The starting design is a 122-residue nanobody, modelled against a bacterial DUS-like FMN-binding domain-containing protein.

Target sequence: MGTSSFSFEKIRNGVVLAELGGYGDGPYCAKHGAGAALVMLGTYIVDAGDSVPYPAHFVFKPGRSNYARYLQEHIGIARASGTQVGISVISVNISDTLEFLKVVQEAGADYASLCVHSTMKMFLRVGLGSALCRRENWENLRKWAKEILKAAQIPVIFKIGIHDTPDTIEAVDVIADAGIPIVHINVGNTGPGSKGLAMLERLRSKCPFLIGGGGVKDIEGARRVLKAGADAVAIGTAAMKDPDFCGRIQNLLTV

Starting nanobody: QVQLQESGGGLVQAGGSLRLSCAASGNTFDINFMGWYRQAPGKEREFVASIILIGTTYYADSVKGRFTISRDNAKNTVYLQMNSLKPEDTAVYYCAVADEGLGLDTESDGYWGQGTQVTVSS

Folding the sequences together gives this model.
């Protein structure tokens, strides 16, 4: 299924509760994502190894029996707030990502997200996570994108971060050319005149739908992100600090 | 642009205690992960403990039950209470912070302090 058949109007100009470092589960998203257009659970790691330096309840061994019930339960909890629900994943082996994606779809998620911004050694050592955006790894980036698209029946987001700026912007061309419909970028700083806003402006024409974020702490920051060319605004640490933040920003954006 | 200032290191006898502190300043709004790493002479830097903004903690197996990490979000300060110290705990201890990344093992994009020496004598 290609990406051109999907509609993103439910999240356009909306607030996205960003997945935050292995603690964004169903209950967190239900509480801190109230009023958002989309909440992202995760990021979850699927890995066969016995020592992953990550919160243990966000790490699953490969195989659907290890996470299928969890995903059904937590997606259901997150959706009870009336929002769209997405699930973020990262793995060393693409087969683990593809199996996880199938179960995410079966459990009723509205979106899936591949984490392409991790700086954990376990991913960088094999050219994954944020390293997947490095020029020497773009053939693999395209392979991952194409394989994921073959398996996907829901929209897939690639979430990237601000690292090596020249490679990151051009890596979005690779992602979009492969057919990925949504890029989520954390640019670190969205204050007036920031490099983060300039980066969003450079990205606005490269993919069908752009989620932008990084340091959004008030309505003015959210509006700057949208004005720079993002189609939706992602909120992270501000929502961790204040469970009413997403709803407040969403209301202000709709007036 | 986060600056980190560690303090609290020193020389202590085995079985003793130390409390390390690390204050973050600058653009600290986005700090989610705060933690401690250590590097003994001739060894690679290793994870010790971390704490996220909402209080969840993680520990290396070698320090569980002996070390306690905590943070004061109003002061952007992370603490490491080290009890029952052993000679093998001798190392330079580094404070590290990271924003919204996947980051108990954030070596490339986190902010690091200059380190504080902990020496445990027998």
């Amino acid at each position: 299924m290609g990406t051109s058949s999907f509609s993103f109007e439910k999240i356009r100009n909306g607030v996205v509760l960003a997945e935050l470092g292995g603690y964004g589960d169903g209950p967190y998203c239900a509480k801190h994502g109230a009023g958002a257009a989309l909440v992202m659970l995760g990021t979850y790691i699927v890995d066969a190894g016995d020592s992953v330096p990550y919160p243990a309840h966000f790490v699953f061994k490969p195989g659907r029996s290890n996470y299928a019930r969890y995903l059904q339960e937590h997606i259901g909890i997150a959706r009870a707030s009336g929002t769209q629900v997405g699930i973020s994943v990262i793995s060393v082996n693409i087969s683990d990502t593809l199996e996880f994606l199938k179960v995410v779809q079966e459990a009723g998620a509205d979106y899936a997200s591949l984490c392409v911004h991790s700086t954990m050694k376990m991913f960088l050592r094999v050219g994954l996570g944020s390293a997947l955006c490095r020029r020497e790894n773009w053939e693999n980036l395209r392979k991952w994108a194409k394989e994921i698209l073959k398996a996907a029946q829901i929209p897939v987001i690639f979430k990237i971060g601000i690292h090596d700026t020249p490679d990151t912007i051009e890596a979005v061309d690779v992602i979009a050319d492969a057919g990925i419909p949504i890029v989520h970028i954390n640019v670190g700083n969205t204050g007036p005149g920031s490099k983060g806003l300039a980066m969003l402006e450079r990205l606005r024409s490269k993919c069908p739908f752009l989620i932008g974020g990084g340091g959004v702490k008030d309505i003015e920051g959210a509006r700057r992100v949208l004005k720079a060319g993002a189609d939706a605004v992602a909120i992270g640490t501000a929502a961790m600090k204040d469970p009413d933040f997403c709803g407040r920003i969403q209301n202000l954006l709709t007036v | 642009q986060v600056q980190l200032q560690e303090s609290g290191g020193g020389l202590v006898q085995a079985g003793g205690s130390l409390r390390l502190s690390c204050a973050a300043s600058g653009n600290t709004f986005d700090i989610n992960f705060m933690g401690w790493y250590r590097q003994a002479p001739g060894k690679e830097r290793e994870f010790v403990a971390s704490i996220i903004l909402i209080g969840t903690t993680y520990y290396a197996d070698s320090v569980k039950g002996r070390f306690t990490i905590s943070r004061d979000n109003a002061k952007n300060t992370v603490y490491l209470q080290m009890n029952s110290l052993k000679p093998e705990d001798t190392a330079v201890y580094y404070c590290a912070v990271a924003d919204e990344g996947l980051g108990l093992d954030t070596e490339s994009d986190g902010y690091w302090g200059q380190g504080t020496q902990v020496t445990v004598s027998s």

Nothing here has been measured: all structures and effects on binding are computed predictions. Residues are numbered sequentially along each chain, not by an antibody scheme.

All three binding loops meet the target. In CDR1, Phe29 lies against target Lys217 and hydrogen-bonds through its backbone to Lys241, while Asn32 touches target Met240. In CDR2, Ile52, Leu53 and Ile54 cover target Tyr23, Met240 and Lys241, and Tyr58 rests on target Pro55. In CDR3, Glu100 hydrogen-bonds to target Asn186, Leu104 meets target Tyr54 and Pro55, and Asp109 touches target Thr119. Each step mutates the best design so far, the incumbent.

## Step 1: L104E

L104E in CDR3 is predicted to weaken binding. Leu104 rests on the rings of target Tyr54 and Pro55, where a charged glutamate is probably a poor substitute for hydrocarbon. The variant cannot be placed reliably, and the starting design remains the incumbent.

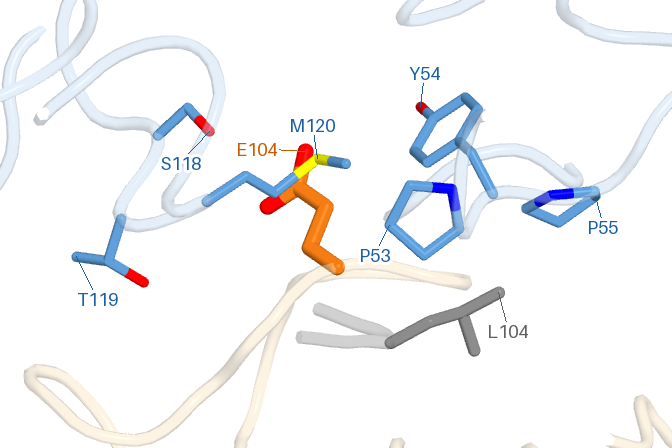
L104E is overlaid on the earlier pose near target Tyr54 and Pro55, with the old side chain gray, the new one orange and target residues blue. Dashes in these pictures mark polar contacts in a single prediction; the description keeps to bonds found in a majority of the models.

## Step 2: T106S

After T106S in CDR3, the binder is expected to gain affinity over the incumbent. Thr106 only grazes target Thr119, whereas Ser106 hydrogen-bonds to both its backbone and its side chain. Dropping the methyl group may let the hydroxyl approach this loop more closely. T106S is carried forward.

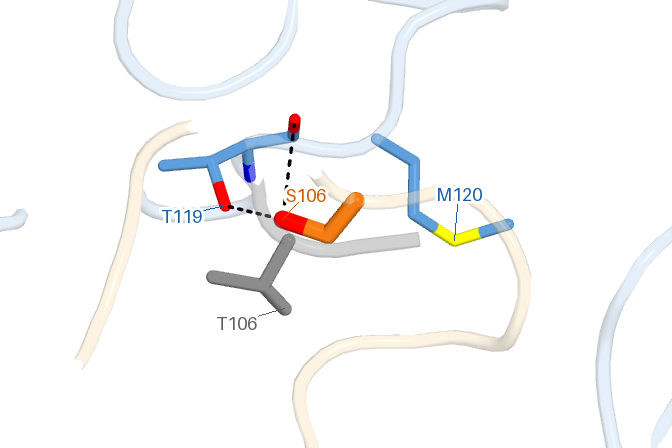
T106S is shown beside target Thr119 and Met120.

## Step 3: F29L

Versus the incumbent, the CDR1 variant F29L is predicted to be the weaker binder. Phe29 now lies against target Lys217 and Ala238. Leucine is hydrophobic too, but may cover them less well than a flat ring does. No dependable pose confirms this, and Phe29 stays.

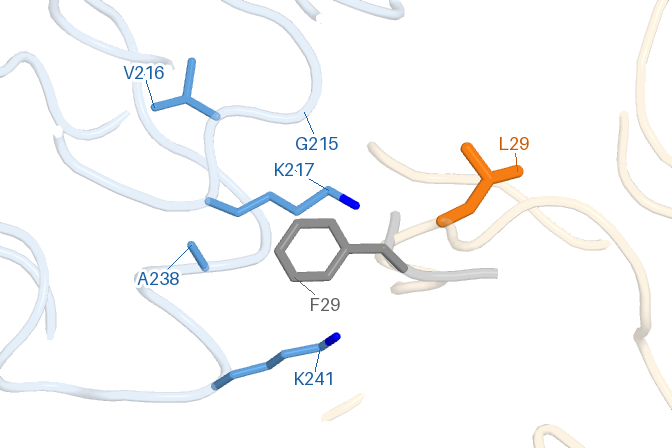
F29L is overlaid on the earlier pose near target Lys217, Ala238 and Lys241.

## Step 4: N32Q

N32Q in CDR1 weakens computed binding. Asn32 sits against target Met240, on a helix. Glutamine carries the same amide one carbon farther out, perhaps too far for this space, though its placement is uncertain. The mutation is dropped.

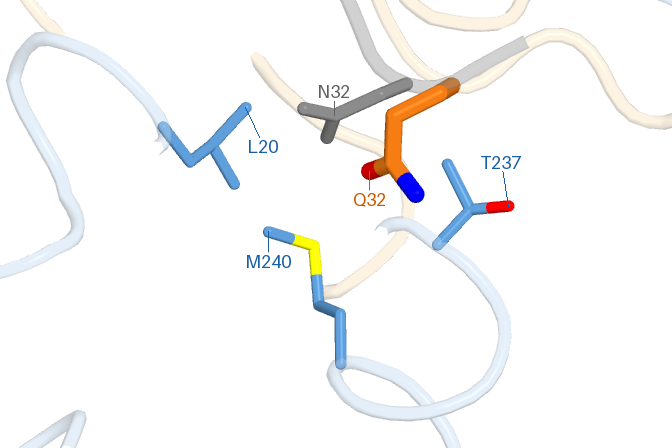
N32Q is shown with target Leu20, Thr237 and Met240.

## Step 5: I54G

After I54G in CDR2, the binder shows a large predicted loss in affinity. Ile54 makes a hydrophobic contact with target Met240. Glycine removes the side chain and makes the backbone more flexible, and either could matter, since the variant has no trustworthy pose. Ile54 is retained.

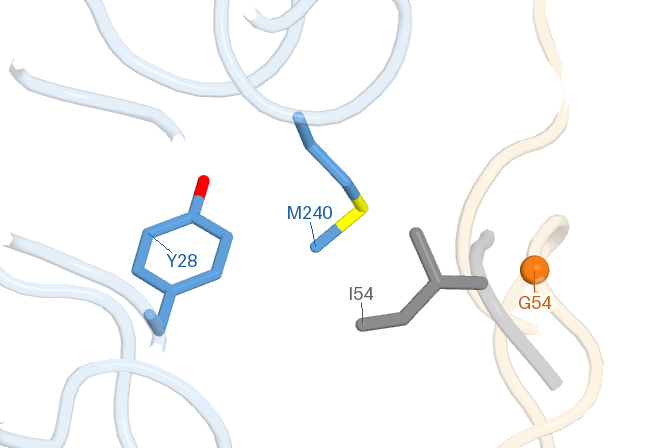
I54G is shown near target Tyr28 and Met240.

## Step 6: F29Q

Against the incumbent, F29Q is expected to bind more weakly. A flexible polar amide replaces the ring beside target Lys217 and Ala238, and the new contacts are unresolved. Together with F29L, this suggests that ring shape matters as well as hydrophobicity. The incumbent stands.

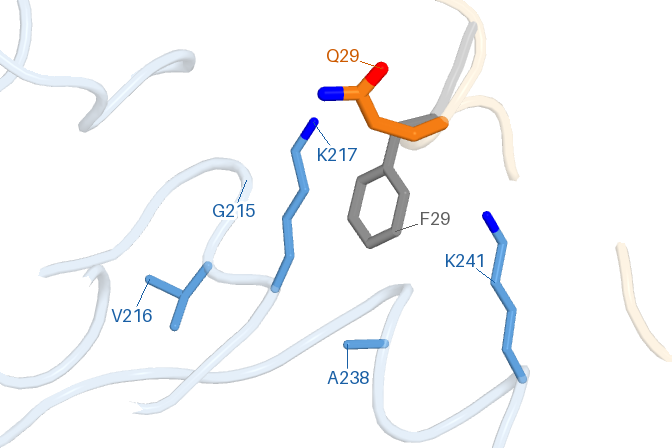
F29Q is overlaid on the earlier pose beside target Lys217, Ala238 and Lys241.

## Step 7: E100D

E100D in CDR3 is predicted to strengthen binding. In the incumbent, Glu100 forms a salt bridge with target Lys159, on a strand. The shorter Asp100 instead nestles against target loop residues Leu20 and Gly21, hydrogen-bonding to the Gly21 backbone.

The pose shifts as well. Binder Phe29 gains contact with target Thr237, and binder Asp30 and Asn32 hydrogen-bond to it, while binder Leu104 leaves target Tyr54. Better seating of CDR1 may outweigh the lost salt bridge. E100D joins T106S in the incumbent.

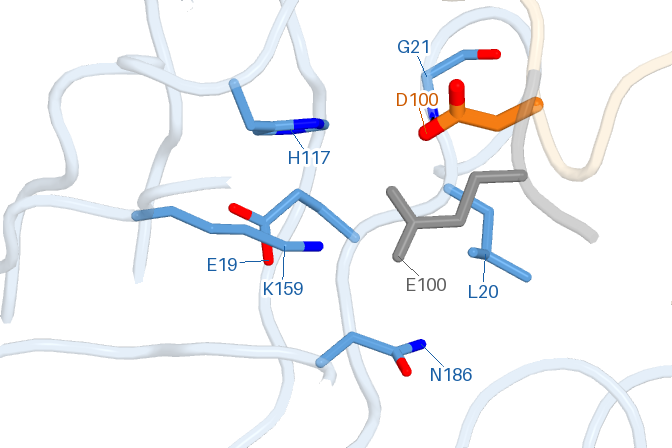
E100D is shown among target Leu20, Gly21, Lys159 and Asn186.

## Step 8: D100S

After D100S, modelled affinity falls far below the incumbent's. Ser100 finds no lasting partner in place of target Leu20 and Gly21. The pose moves, restoring some earlier contacts but undoing those between CDR1 and target Thr237. Shortness alone thus seems insufficient: the position appears to need a carboxylate at the right reach. Asp100 stays.

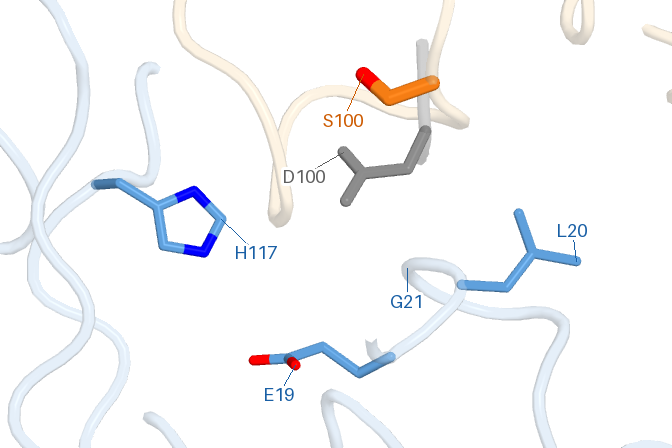
D100S is shown with target Leu20, Gly21 and His117.

## Step 9: F29Y and T56S

Versus the incumbent, the variant with F29Y in CDR1 and T56S in CDR2 is the weaker binder in the prediction. Tyr29 keeps the ring's contacts with target Lys217 and Thr237 and adds Lys241, while neither residue at binder position 56 engages the target steadily. These contacts do not explain the loss, and neither mutation can be blamed alone. Both are discarded.

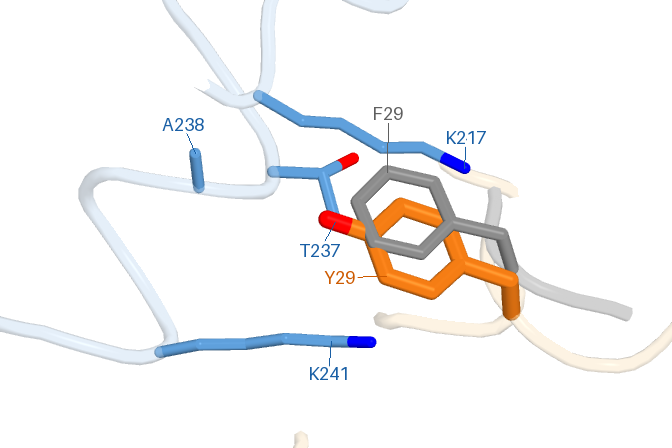
F29Y is shown against target Lys217, Thr237 and Lys241.

## Step 10: D105I

D105I in CDR3 is predicted to weaken binding greatly. Asp105 touches target Pro53 and Lys121 and pairs backbone to backbone with the latter, but Ile105 holds on to neither. The pose shifts, and binder Asp100, Leu102 and Glu107 lose interactions with target Gly21, His117 and Lys121, respectively. A branched, nonpolar residue may distort the loop and offers no charge to complement the lysine. Asp105 is kept.

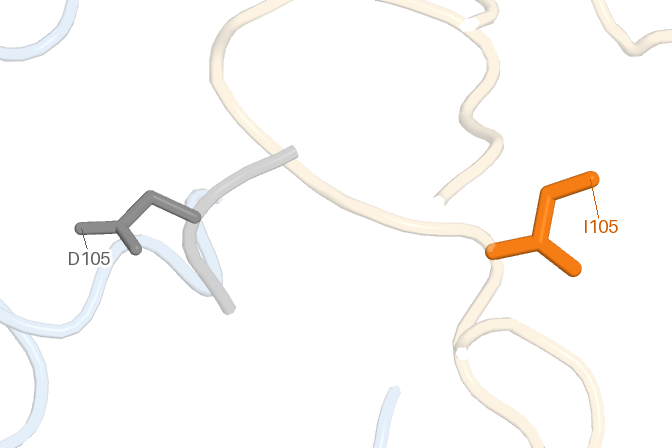
D105I is shown with the old binder laid onto the new pose and no target residue near enough to draw.

## Step 11: G103K and S108A

After G103K and S108A, both in CDR3, the binder is expected to gain affinity. Ala108 settles against target Thr119, where Ser108 has no consistent contact. Gly103 merely brushes that threonine, and Lys103 only skims target His117, Thr119 and Met120. Binder Asp100 loses its hydrogen bond to target Gly21. A snugger fit around Thr119 could explain the gain, but the mutations are not tested separately. Both enter the incumbent.

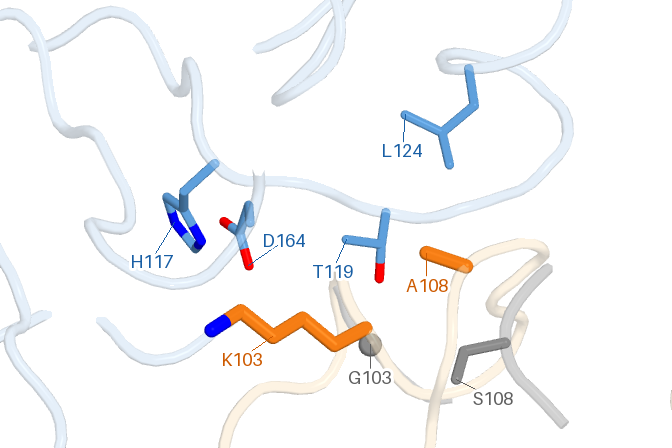
G103K and S108A are shown with target His117, Thr119, Leu124 and Asp164.

## Step 12: D30N and L102F

Compared with the incumbent, the variant with D30N in CDR1 and L102F in CDR3 is predicted to bind far more weakly. Asn30 loses the hydrogen bond that Asp30 makes to target Thr237. Leu102 fits among target Thr43, Ile45, Tyr54, Cys115, His117 and Ser118, with its backbone bonded to Ser118, Thr119 and Met120. Phe102 only grazes target Gly21 and Tyr54. The ring may be too bulky for the pocket, although D30N could contribute too. Neither is kept.

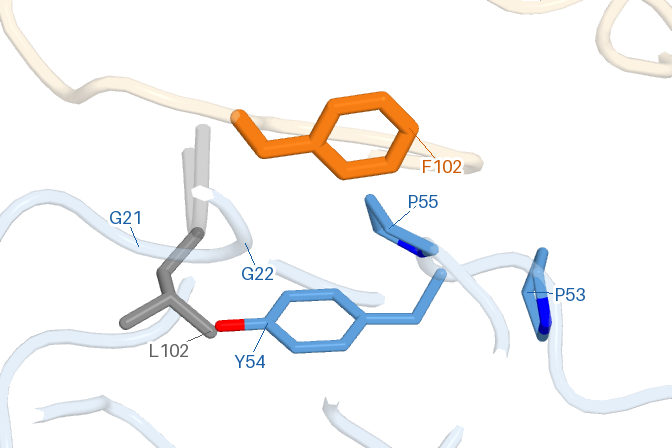
L102F is shown near target Gly21 and Tyr54, with the old binder laid onto the new pose.

## Step 13: D30E and D100E

D30E and D100E together sharply weaken computed binding. Asp30 bonds to target Thr237, and Asp100 lies against target Leu20 and His117. Both mutations keep the charge but add length, possibly overshooting these partners, and no reliable pose emerges. Step 7 already favors aspartate at position 100, but the share due to D30E is unknown. The incumbent is unchanged.

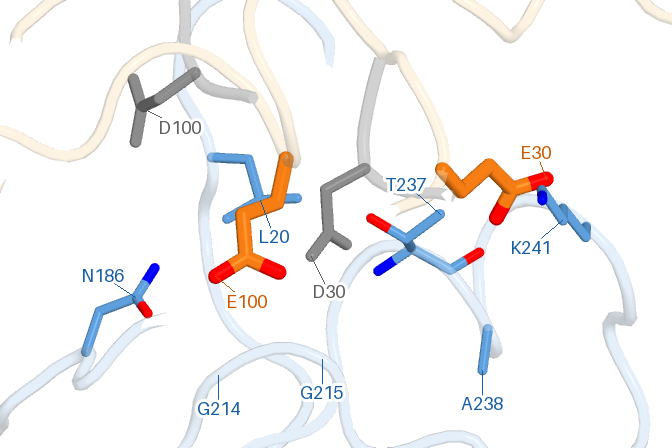
D30E and D100E are overlaid on the earlier pose near target Leu20, Asn186 and Thr237.

## Step 14: D105E

After D105E, the binder is expected to lose much affinity relative to the incumbent. Asp105 now makes both a salt bridge and a backbone pairing with target Lys121. Glu105 still touches target Pro53 and adds Met120, but trades those Lys121 interactions for a side-chain hydrogen bond to its backbone. Despite new packing elsewhere, binder Arg45, Asp99 and Glu107 lose hydrogen bonds to the target. With D105I, this suggests that the site needs aspartate's compact shape, and that charge alone is not enough. The mutation is rejected.

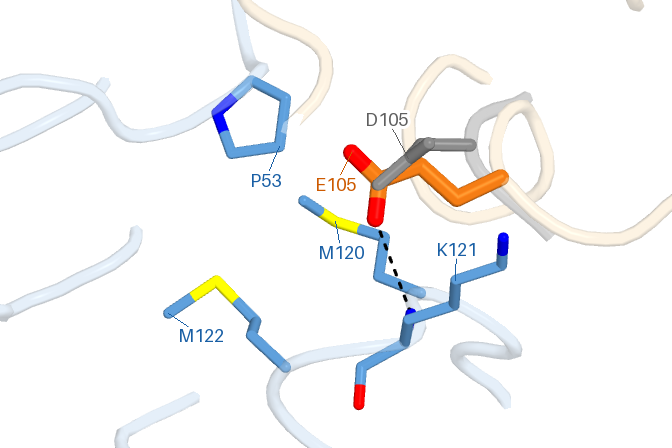
D105E is shown beside target Pro53, Met120 and Lys121.

## The resulting design

The best design carries E100D, G103K, T106S and S108A. It is predicted to bind far better than the start, with moderate confidence in its modelled interface.

Final nanobody: QVQLQESGGGLVQAGGSLRLSCAASGNTFDINFMGWYRQAPGKEREFVASIILIGTTYYADSVKGRFTISRDNAKNTVYLQMNSLKPEDTAVYYCAVADDGLKLDSEADGYWGQGTQVTVSS

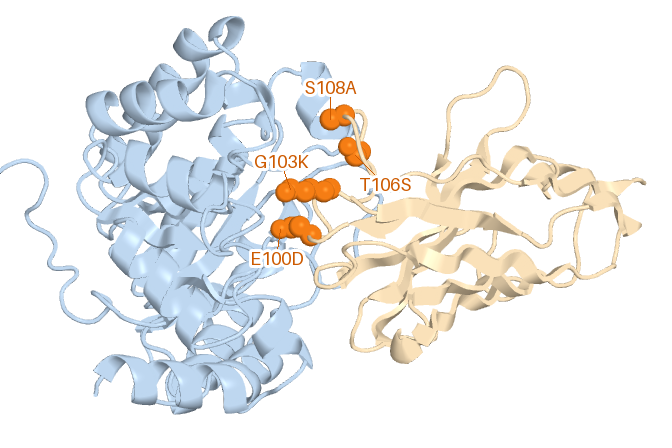
The final complex is shown with the target pale blue, the binder pale orange and the side chains that differ from the start as orange spheres.

## What this target wants

The predictions favor a CDR3 that follows the target closely from His117 to Arg125, with backbone hydrogen bonds from binder Leu102, Asp105 and Glu107 and the leucine filling a pocket. They prefer aspartate at binder positions 100 and 105, serine at 106, and leucine over glutamate at 104. Lys103 and Ala108 are supported only as a pair.

Around the target helix bearing Thr237 and Met240, they favor a binder with the Phe29 ring, the short polar Asn32 and the hydrophobic Ile54. Asp30 also bonds here, though it is never tested alone.

The predictions argue against lengthening the short polar side chains, removing hydrophobic contacts and, less certainly, enlarging Leu102. Even a mutation that preserves charge can be costly when it changes reach.